The target was an archease domain-containing protein from bacteria.

Target sequence: MKFQYFPHTADIRMKVEGSSFMEIMVAGILGMANILKEDICNSEDSFEIKSNIVLKATDQTCLLIDFLSEVLSHSYLEKSIYCKVNFIKLTATDIIADIYGKKTIGFDEEIKAVTYHEAEVVKTNGNTWETFIIFDI

Starting binder sequence: MNIRERILEDSGGHKYRLILKRAPDSPEFFLRLYHDGKPLMVFLVDEDRVDASLENLKRFLKRRHKIVLSPSFIEQIKRIIIEFR

Predicted starting complex, target first:
Amino acid sequence: MKFQYFPHTADIRMKVEGSSFMEIMVAGILGMANILKEDICNSEDSFEIKSNIVLKATDQTCLLIDFLSEVLSHSYLEKSIYCKVNFIKLTATDIIADIYGKKTIGFDEEIKAVTYHEAEVVKTNGNTWETFIIFDI
Amino acid sequence: MNIRERILEDSGGHKYRLILKRAPDSPEFFLRLYHDGKPLMVFLVDEDRVDASLENLKRFLKRRHKIVLSPSFIEQIKRIIIEFR
């Protein structure tokens, strides 16, 4: 499981990779959290904030983007950053999950949009799952 | 948590679907945007700075999808945001 950033004018283009669809979902959460506040998920702090997410989408790409967008929405609502996820259900089209995070005083960077453009969840010949995700800041 | 959905048509008869979801008393929320059933983006609305949020929407749509919305269409979106308050 990993994420990486690619420089782009006026936005952040993030690549997520993993050995499963679940791993790229987790990588997406961690990469997004790191944009909001650098290294916040590397701390030893407890995660006192919990939220539940229930989503359906037409395909894995939409499900990933919808999931990240919903987690982002909870971050703004709860003034929090989420670092951990427990999937109760995860299929190609459905999520039931608990997300865990902690309160924060502001964000290092605001994310003003998450776009479906250039996102495509694929499984490569080496059984690596990957996609790009673009955040507008 | 309040949820509102609206459908708008452009001059060509193409449909934009807007899904707004906000907590009570929060000035910030995300708006999900679809065009003819295709998801385009989820973008941040700050209702204390609606005009700035809509300028961001215009820029992101042009940059990502080469979509330029008319001023009258943007005004309709603005009214939907204000009514959601």
């Amino acid at each position: 499981m990993k994420f990486q950033y690619f420089p782009h004018t006026a936005d952040i283009r993030m690549k997520v990779e993993g050995s499963s669809f679940m791993e790229i979902m987790v990588a997406g959460i961690l990469g997004m959290a790191n944009i909001l506040k650098e290294d916040i998920c590397n701390s030893e702090d407890s995660f006192e904030i919990k939220s539940n997410i229930v989503l359906k989408a037409t395909d894995q790409t939409c499900l990933l983007i919808d999931f990240l967008s919903e987690v982002l929405s909870h971050s703004y609502l709860e003034k929090s950053i989420y670092c951990k996820v427990n999937f109760i259900k995860l299929t190609a089209t459905d999520i039931i999950a608990d997300i865990y995070g902690k309160k924060t005083i502001g964000f290092d960077e605001e994310i003003k949009a998450v776009t479906y453009h250039e996102a495509e969840v694929v499984k490569t010949n080496g059984n690596t799952w990957e996609t790009f995700i673009i955040f507008d800041i | 948590m309040n949820i509102r959905e609206r459908i708008l048509e452009d001059s060509g008869g193409h449909k934009y679907r807007l899904i707004l979801k906000r907590a009570p008393d929060s000035p910030e929320f995300f708006l999900r945007l679809y065009h003819d059933g295709k998801p385009l983006m989820v973008f941040l609305v700050d209702e204390d700075r609606v005009d700035a949020s809509l300028e961001n929407l215009k820029r992101f749509l042009k940059r990502r999808h080469k979509i330029v919305l008319s001023p009258s269409f943007i005004e309709q979106i603005k009214r939907i945001i204000i009514e959601f308050r």

All structures and binding effects described here were computed and would need to be confirmed by experiment.

In round 1, H65Y was predicted to render the binder far more potent than the starting design, and it became the running best. His65, in the binder's first helix, had packed against target His117. Tyrosine kept that packing and added a hydrogen bond to the His117 backbone, although binder Leu40 lost a backbone hydrogen bond to target Thr115. The longer side chain presumably reached a partner that histidine could not.

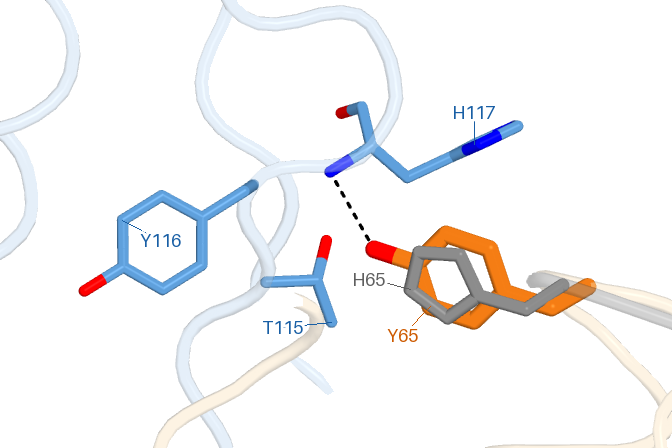
H65Y beside target Thr115, Tyr116 and His117, with the old side chain gray, the new one orange and target residues blue. In every panel, a dashed line is a polar contact in that particular model; only those that persist from model to model count as bonds in the text.

Carrying F30L, L44I, R63L and R64K in round 2, the binder was severely impaired in predicted binding, and the set was discarded. No reliable complex was modelled. Binder Phe30 and Leu44 had both packed against target Tyr76, while Arg63 and Arg64 had formed salt bridges to target Asp136, and Arg64 another to Asp11. Two regions were thus disturbed at once, and no single substitution could be blamed.

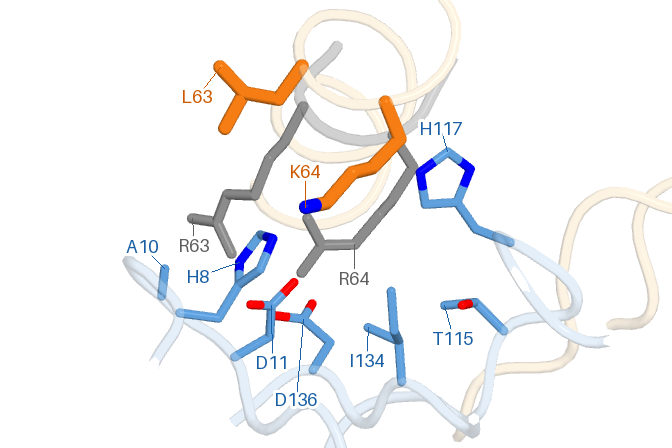
R64K and R63L near target Asp11, His117 and Asp136.

With F60L in round 3, the target was expected to be held more weakly than by the running best. Phe60, in the first helix, had lain across target Lys112, Ala113 and Asp136, whereas leucine reached only Asp136. The broad ring probably covered this strand surface better, and it was retained.

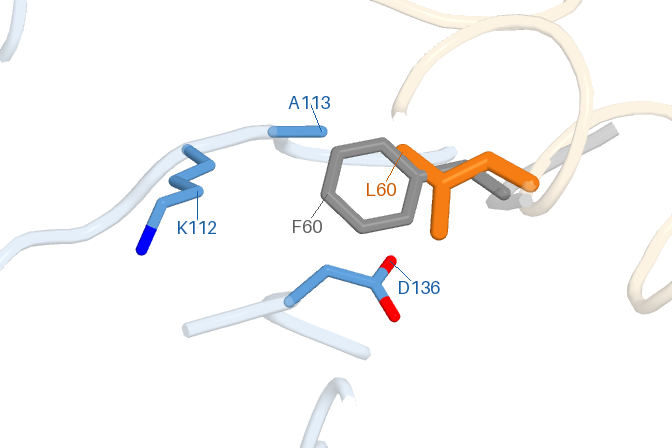
F60L with target Lys112, Ala113 and Asp136.

When A23L, L40E, F60V and R64F were introduced in round 4, the computed verdict was a large impairment, and none was kept. Binder Ala23 had touched target Leu77, and Leu40 had paired through its backbone with target Tyr116. Shrinking Phe60 while removing the charge of Arg64 may have undermined the helix contacts, but without a dependable model of the complex the cause remained open.

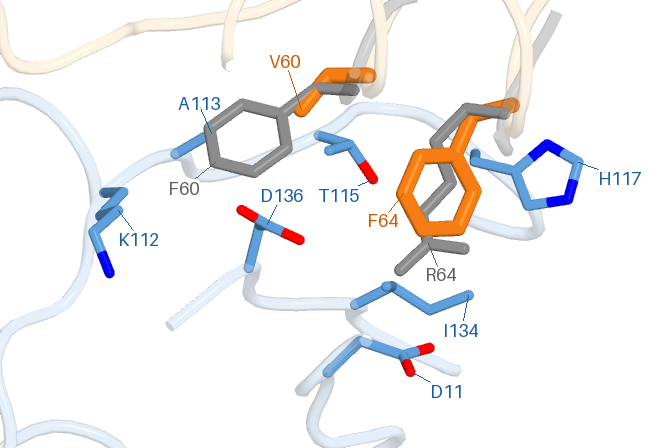
R64F and F60V near target Asp11, Lys112, Ala113 and Asp136.

After A23N in round 5, the modelled interface was plausibly as stable as before. Asparagine at this binder loop position packed against target Leu77 as alanine had, suggesting room for a somewhat larger, polar group but little benefit from it. Ala23 stayed.

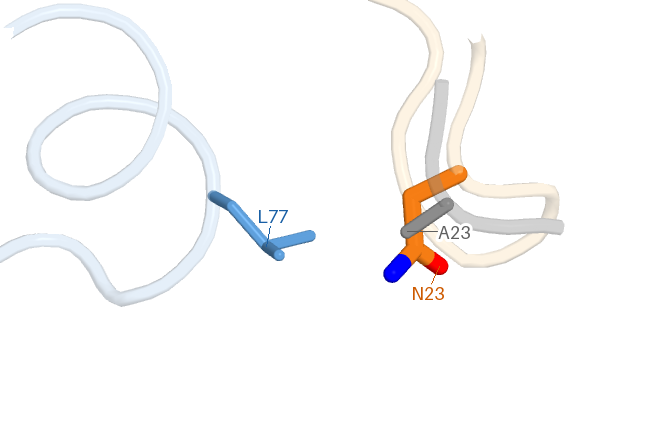
A23N beside target Leu77.

In round 6, K21T yielded a binder predicted to grip the target less firmly than the running best. Lys21, on the binder's second strand, had formed a salt bridge with Glu70 on a target helix. Short, uncharged threonine made no lasting contact, so loss of the ion pair was the likely cause, and lysine was kept.

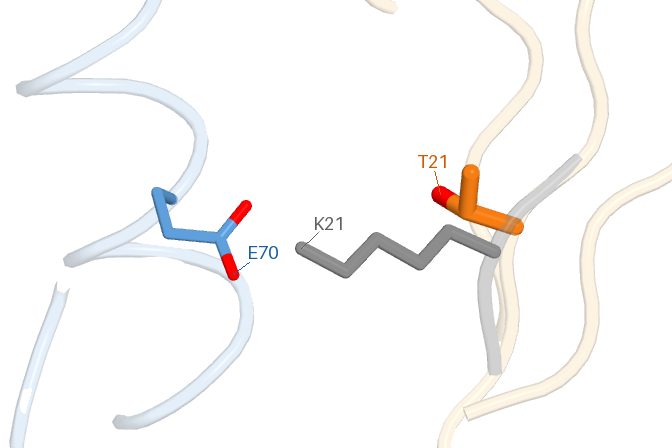
K21T with target Glu70.

In round 7, K15E, M41L, F60A and R64H together left predicted potency about equal to that of the running best, and they were not adopted. Binder position 15 made no persistent contact before or after, and Leu41 packed against target Thr115 as methionine had. Ala60 only grazed target Asp136, while binder Asn56 came to rest against target Lys112. His64 gave up arginine's two salt bridges and its contact with target Ile134, but packed against Asp11, Thr115 and His117 and hydrogen-bonded to Asp136 and His117. Gains and losses may have cancelled.

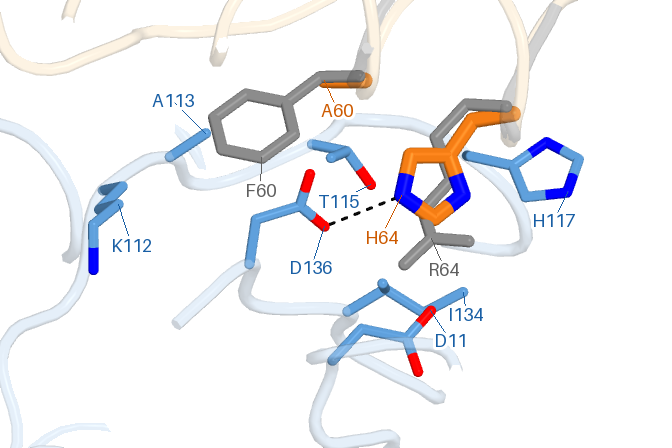
R64H and F60A near target Asp11, Lys112, His117 and Asp136.

Bearing M41Y, V42F, F43Y and Y65K in round 8, the binder was greatly impaired in computed binding and was set aside. Residues 41 to 43 lay on the binder's fourth strand, which paired with the target, and had touched target Thr115, Ser69 and Ala113, respectively. Bulkier side chains might have crowded this pairing, and Y65K removed the tyrosine gained in round 1. No credible pose emerged to distinguish these explanations.

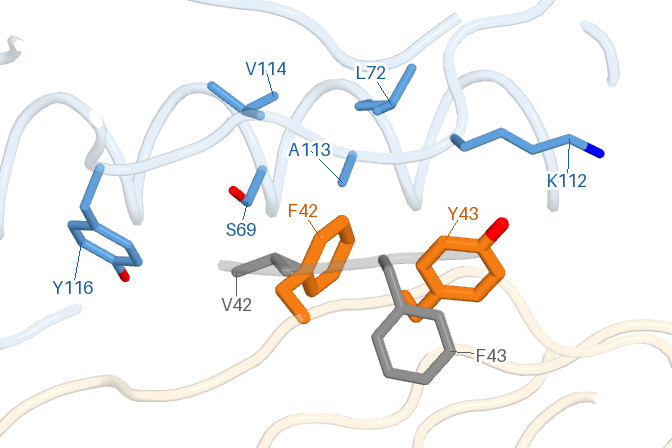
V42F and F43Y near target Ser69, Ala113 and Val114.

With F60A alone in round 9, the target was predicted to be held much more weakly, so Phe60 remained. Alanine lost the packing against target Lys112 and Ala113 and scarcely reached Asp136, extending the trend seen with leucine. The neutral result of round 7 therefore suggested that one or more of the accompanying substitutions had compensated for the missing ring.

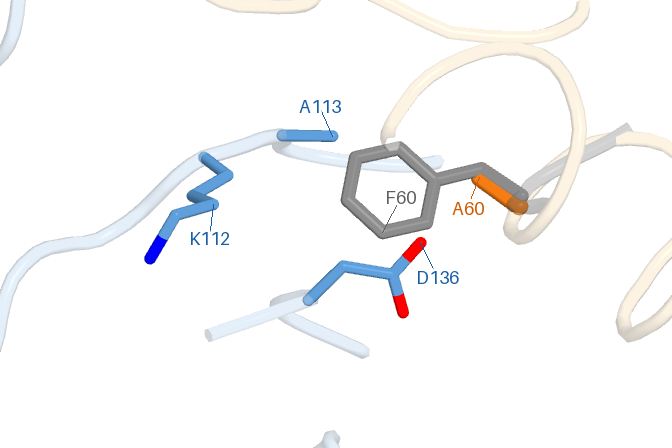
F60A with target Lys112, Ala113 and Asp136.

When F30L was introduced alone in round 10, the predicted verdict was impairment, and it was rejected. Phe30, on the binder's third strand, had packed against Leu72, Ser73 and Tyr76 of the target helix, whereas leucine touched Glu70 and Ser73. Binder Lys21, Pro27 and Val42 gained packing contacts, and Ala23 lost target Leu77. These shifts apparently did not make up for the aromatic contact with Tyr76.

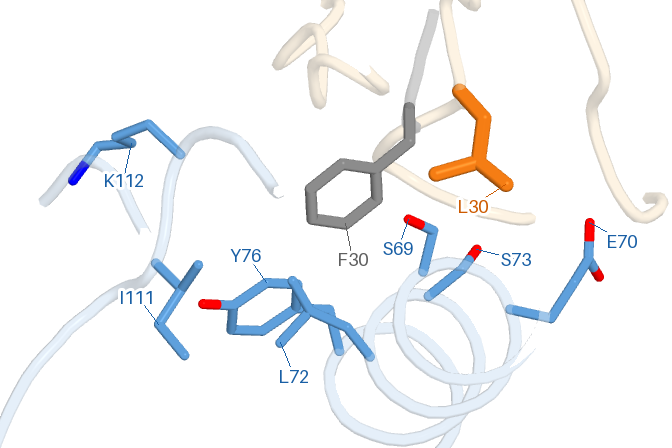
F30L near target Glu70, Leu72, Ser73 and Tyr76.

After N56Q in round 11, the computed interface was plausibly less stable, and Asn56 was kept. Either amide at this position in the first helix only brushed target Lys112. Binder Glu28 lost its packing against target Tyr76, but the local contacts did not explain the result.

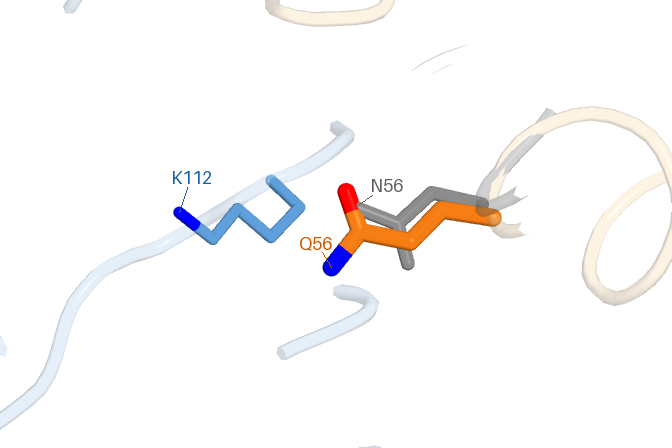
N56Q beside target Lys112.

In round 12, F60Y gave a binder expected to grip less firmly than the running best, and it was dropped. Tyrosine still packed against target Ala113 and Asp136 but lost Lys112, and binder Arg64 lost target Ile134. The added hydroxyl may have shifted the ring, implying that aromatic character alone did not suffice here.

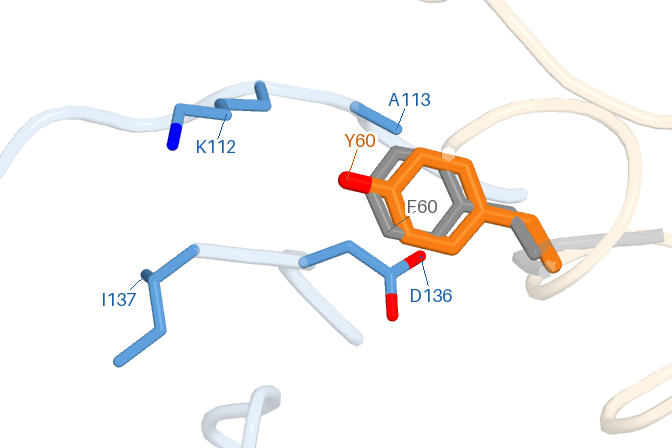
F60Y with target Lys112, Ala113, Asp136 and Ile137.

In round 13, M41L, F43Y, R59D and R63A were predicted to render the binder far less potent, and none was carried forward. The complex could not be modelled with confidence. Binder Arg63 had bonded to the backbone of target Ala10 and formed a salt bridge with Asp136, and Arg59 had lain close to target Ala10 and Ile137. Removing two positive charges and adding a negative one near this acidic region was a plausible cause. However, F43Y, facing target Ala113, had also been part of round 8, and neither explanation was isolated.

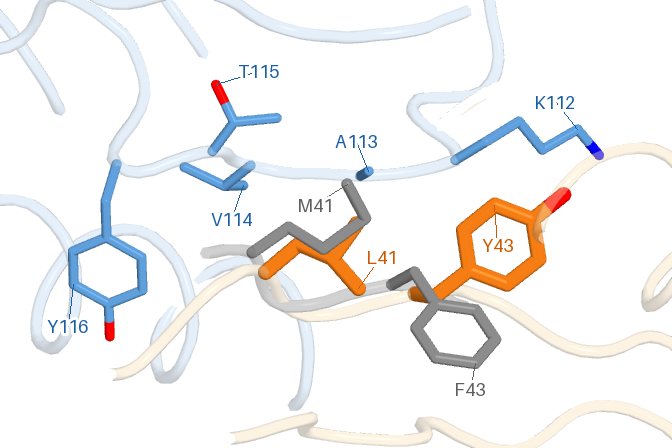
M41L and F43Y near target Ala113, Val114 and Thr115.

Carrying R85Q in round 14, the binder was essentially unchanged in predicted binding. Neither side chain at the binder's C-terminus made sustained contact with the target, consistent with this result, and Arg85 stayed.

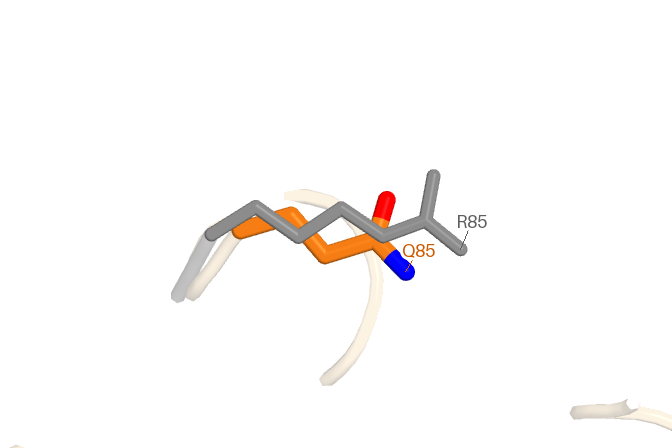
R85Q, with no target residue close enough to be drawn.

With R32K in round 15, the target was expected to be held more tightly, and this design became the running best. Arg32, on the binder's third strand, had formed a salt bridge with target Asp66 and a hydrogen bond to Tyr116. Lysine preserved both and also packed against Tyr116, perhaps because its slimmer side chain fitted better along the ring.

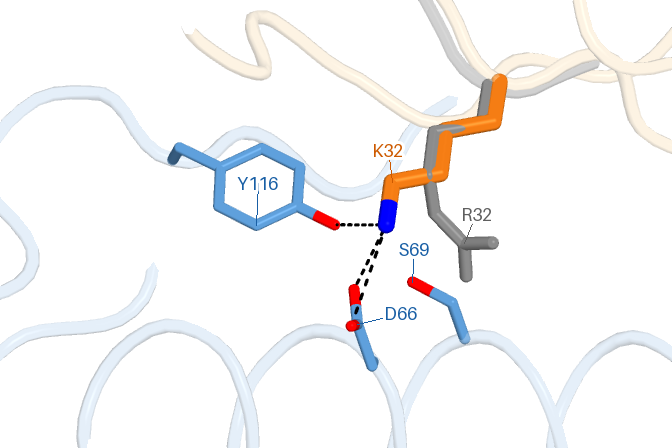
R32K with target Asp66, Ser69 and Tyr116.

When F30L was introduced on this new background in round 16, the computed verdict was again impairment, and Phe30 was retained. Leucine touched target Ser69, Glu70 and Ser73 but not Leu72 or Tyr76. Binder Leu44 picked up Leu72, while Ala23 lost target Leu77, Glu28 lost a salt bridge to target Lys79, and Arg64 lost a backbone hydrogen bond to target His117. The repeated result supported a role for the ring against Tyr76.

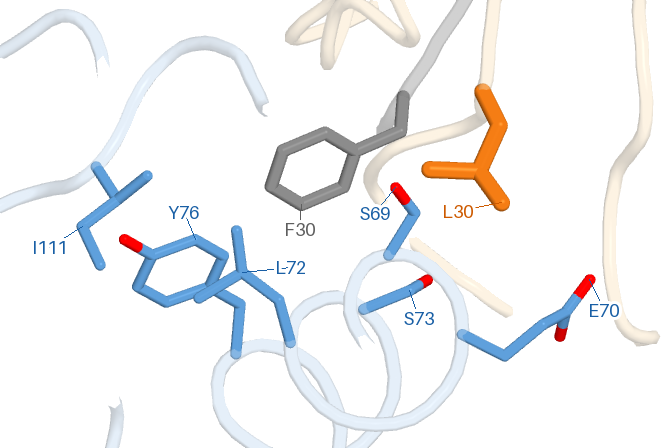
F30L near target Ser69, Glu70, Ser73 and Tyr76.

After E28Y, F29N, L44V and R64H in round 17, the modelled interface was plausibly more stable, and all four entered the running best. On the binder's third strand, Tyr28 kept the packing against target Tyr76, giving up glutamate's salt bridge with Lys79 but also its proximity to the like-charged Glu110. Position 29 made no lasting contact before or after. Val44 preserved leucine's packing against target Tyr76 and Lys112 and the backbone pairing with Lys112. His64 exchanged arginine's salt bridges for a hydrogen bond to target Asp136, staying against Asp11 and His117 but leaving Thr115 and Ile134. Binder Met1 and Arg59 gained contacts with target Leu77 and Thr9, respectively, and Phe30 lost Leu72. Relief of charge repulsion and a good histidine fit may have contributed, but no substitution could be credited individually.

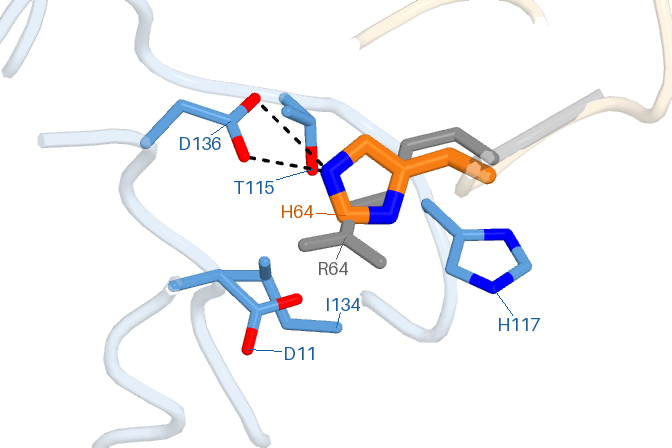
R64H with target Asp11, Thr115, His117, Ile134 and Asp136.

In round 18, S11A yielded a binder predicted to grip about as firmly as the running best, and it was not adopted. Neither residue at this binder loop position engaged the target persistently. Binder Arg59 lost its packing against target Thr9, with no evident consequence.

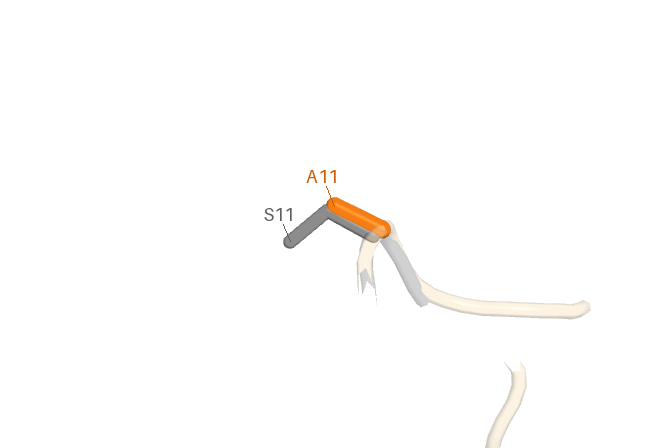
S11A, with no target residue near enough to be shown.

The overall best was the round 17 design, which carried E28Y, F29N, R32K, L44V, R64H and H65Y and was predicted to bind far better than the starting design.

Final binder sequence: MNIRERILEDSGGHKYRLILKRAPDSPYNFLKLYHDGKPLMVFVVDEDRVDASLENLKRFLKRHYKIVLSPSFIEQIKRIIIEFR

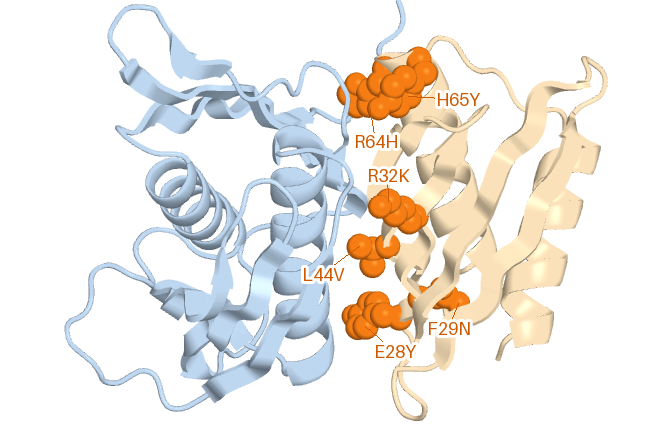
The final complex, with the target pale blue, the binder pale orange and side chains differing from the start shown as orange spheres.

Overall, the predictions favored a binder strand whose backbone at positions 40, 42 and 44 paired with target Tyr116, Val114 and Lys112, with valine accommodated at both 42 and 44. Against the target helix, they favored phenylalanine at 30, packed on Tyr76 alongside Tyr28, and lysines at 21 and 32 to meet Glu70 and Asp66. On the binder helix, they favored phenylalanine at 60 over target Lys112, Ala113 and Asp136, and tyrosine at 65 to bond with the His117 backbone. The best design also engaged target Asp136 through Arg63 and His64, although neither position was varied alone.

The predictions disfavored leucine at 30, threonine at 21, glutamine at 56, and leucine, alanine or tyrosine as lone replacements for Phe60. More tentatively, because the evidence came from combined substitutions, they argued against adding bulk at binder positions 41 to 43 or removing Arg63.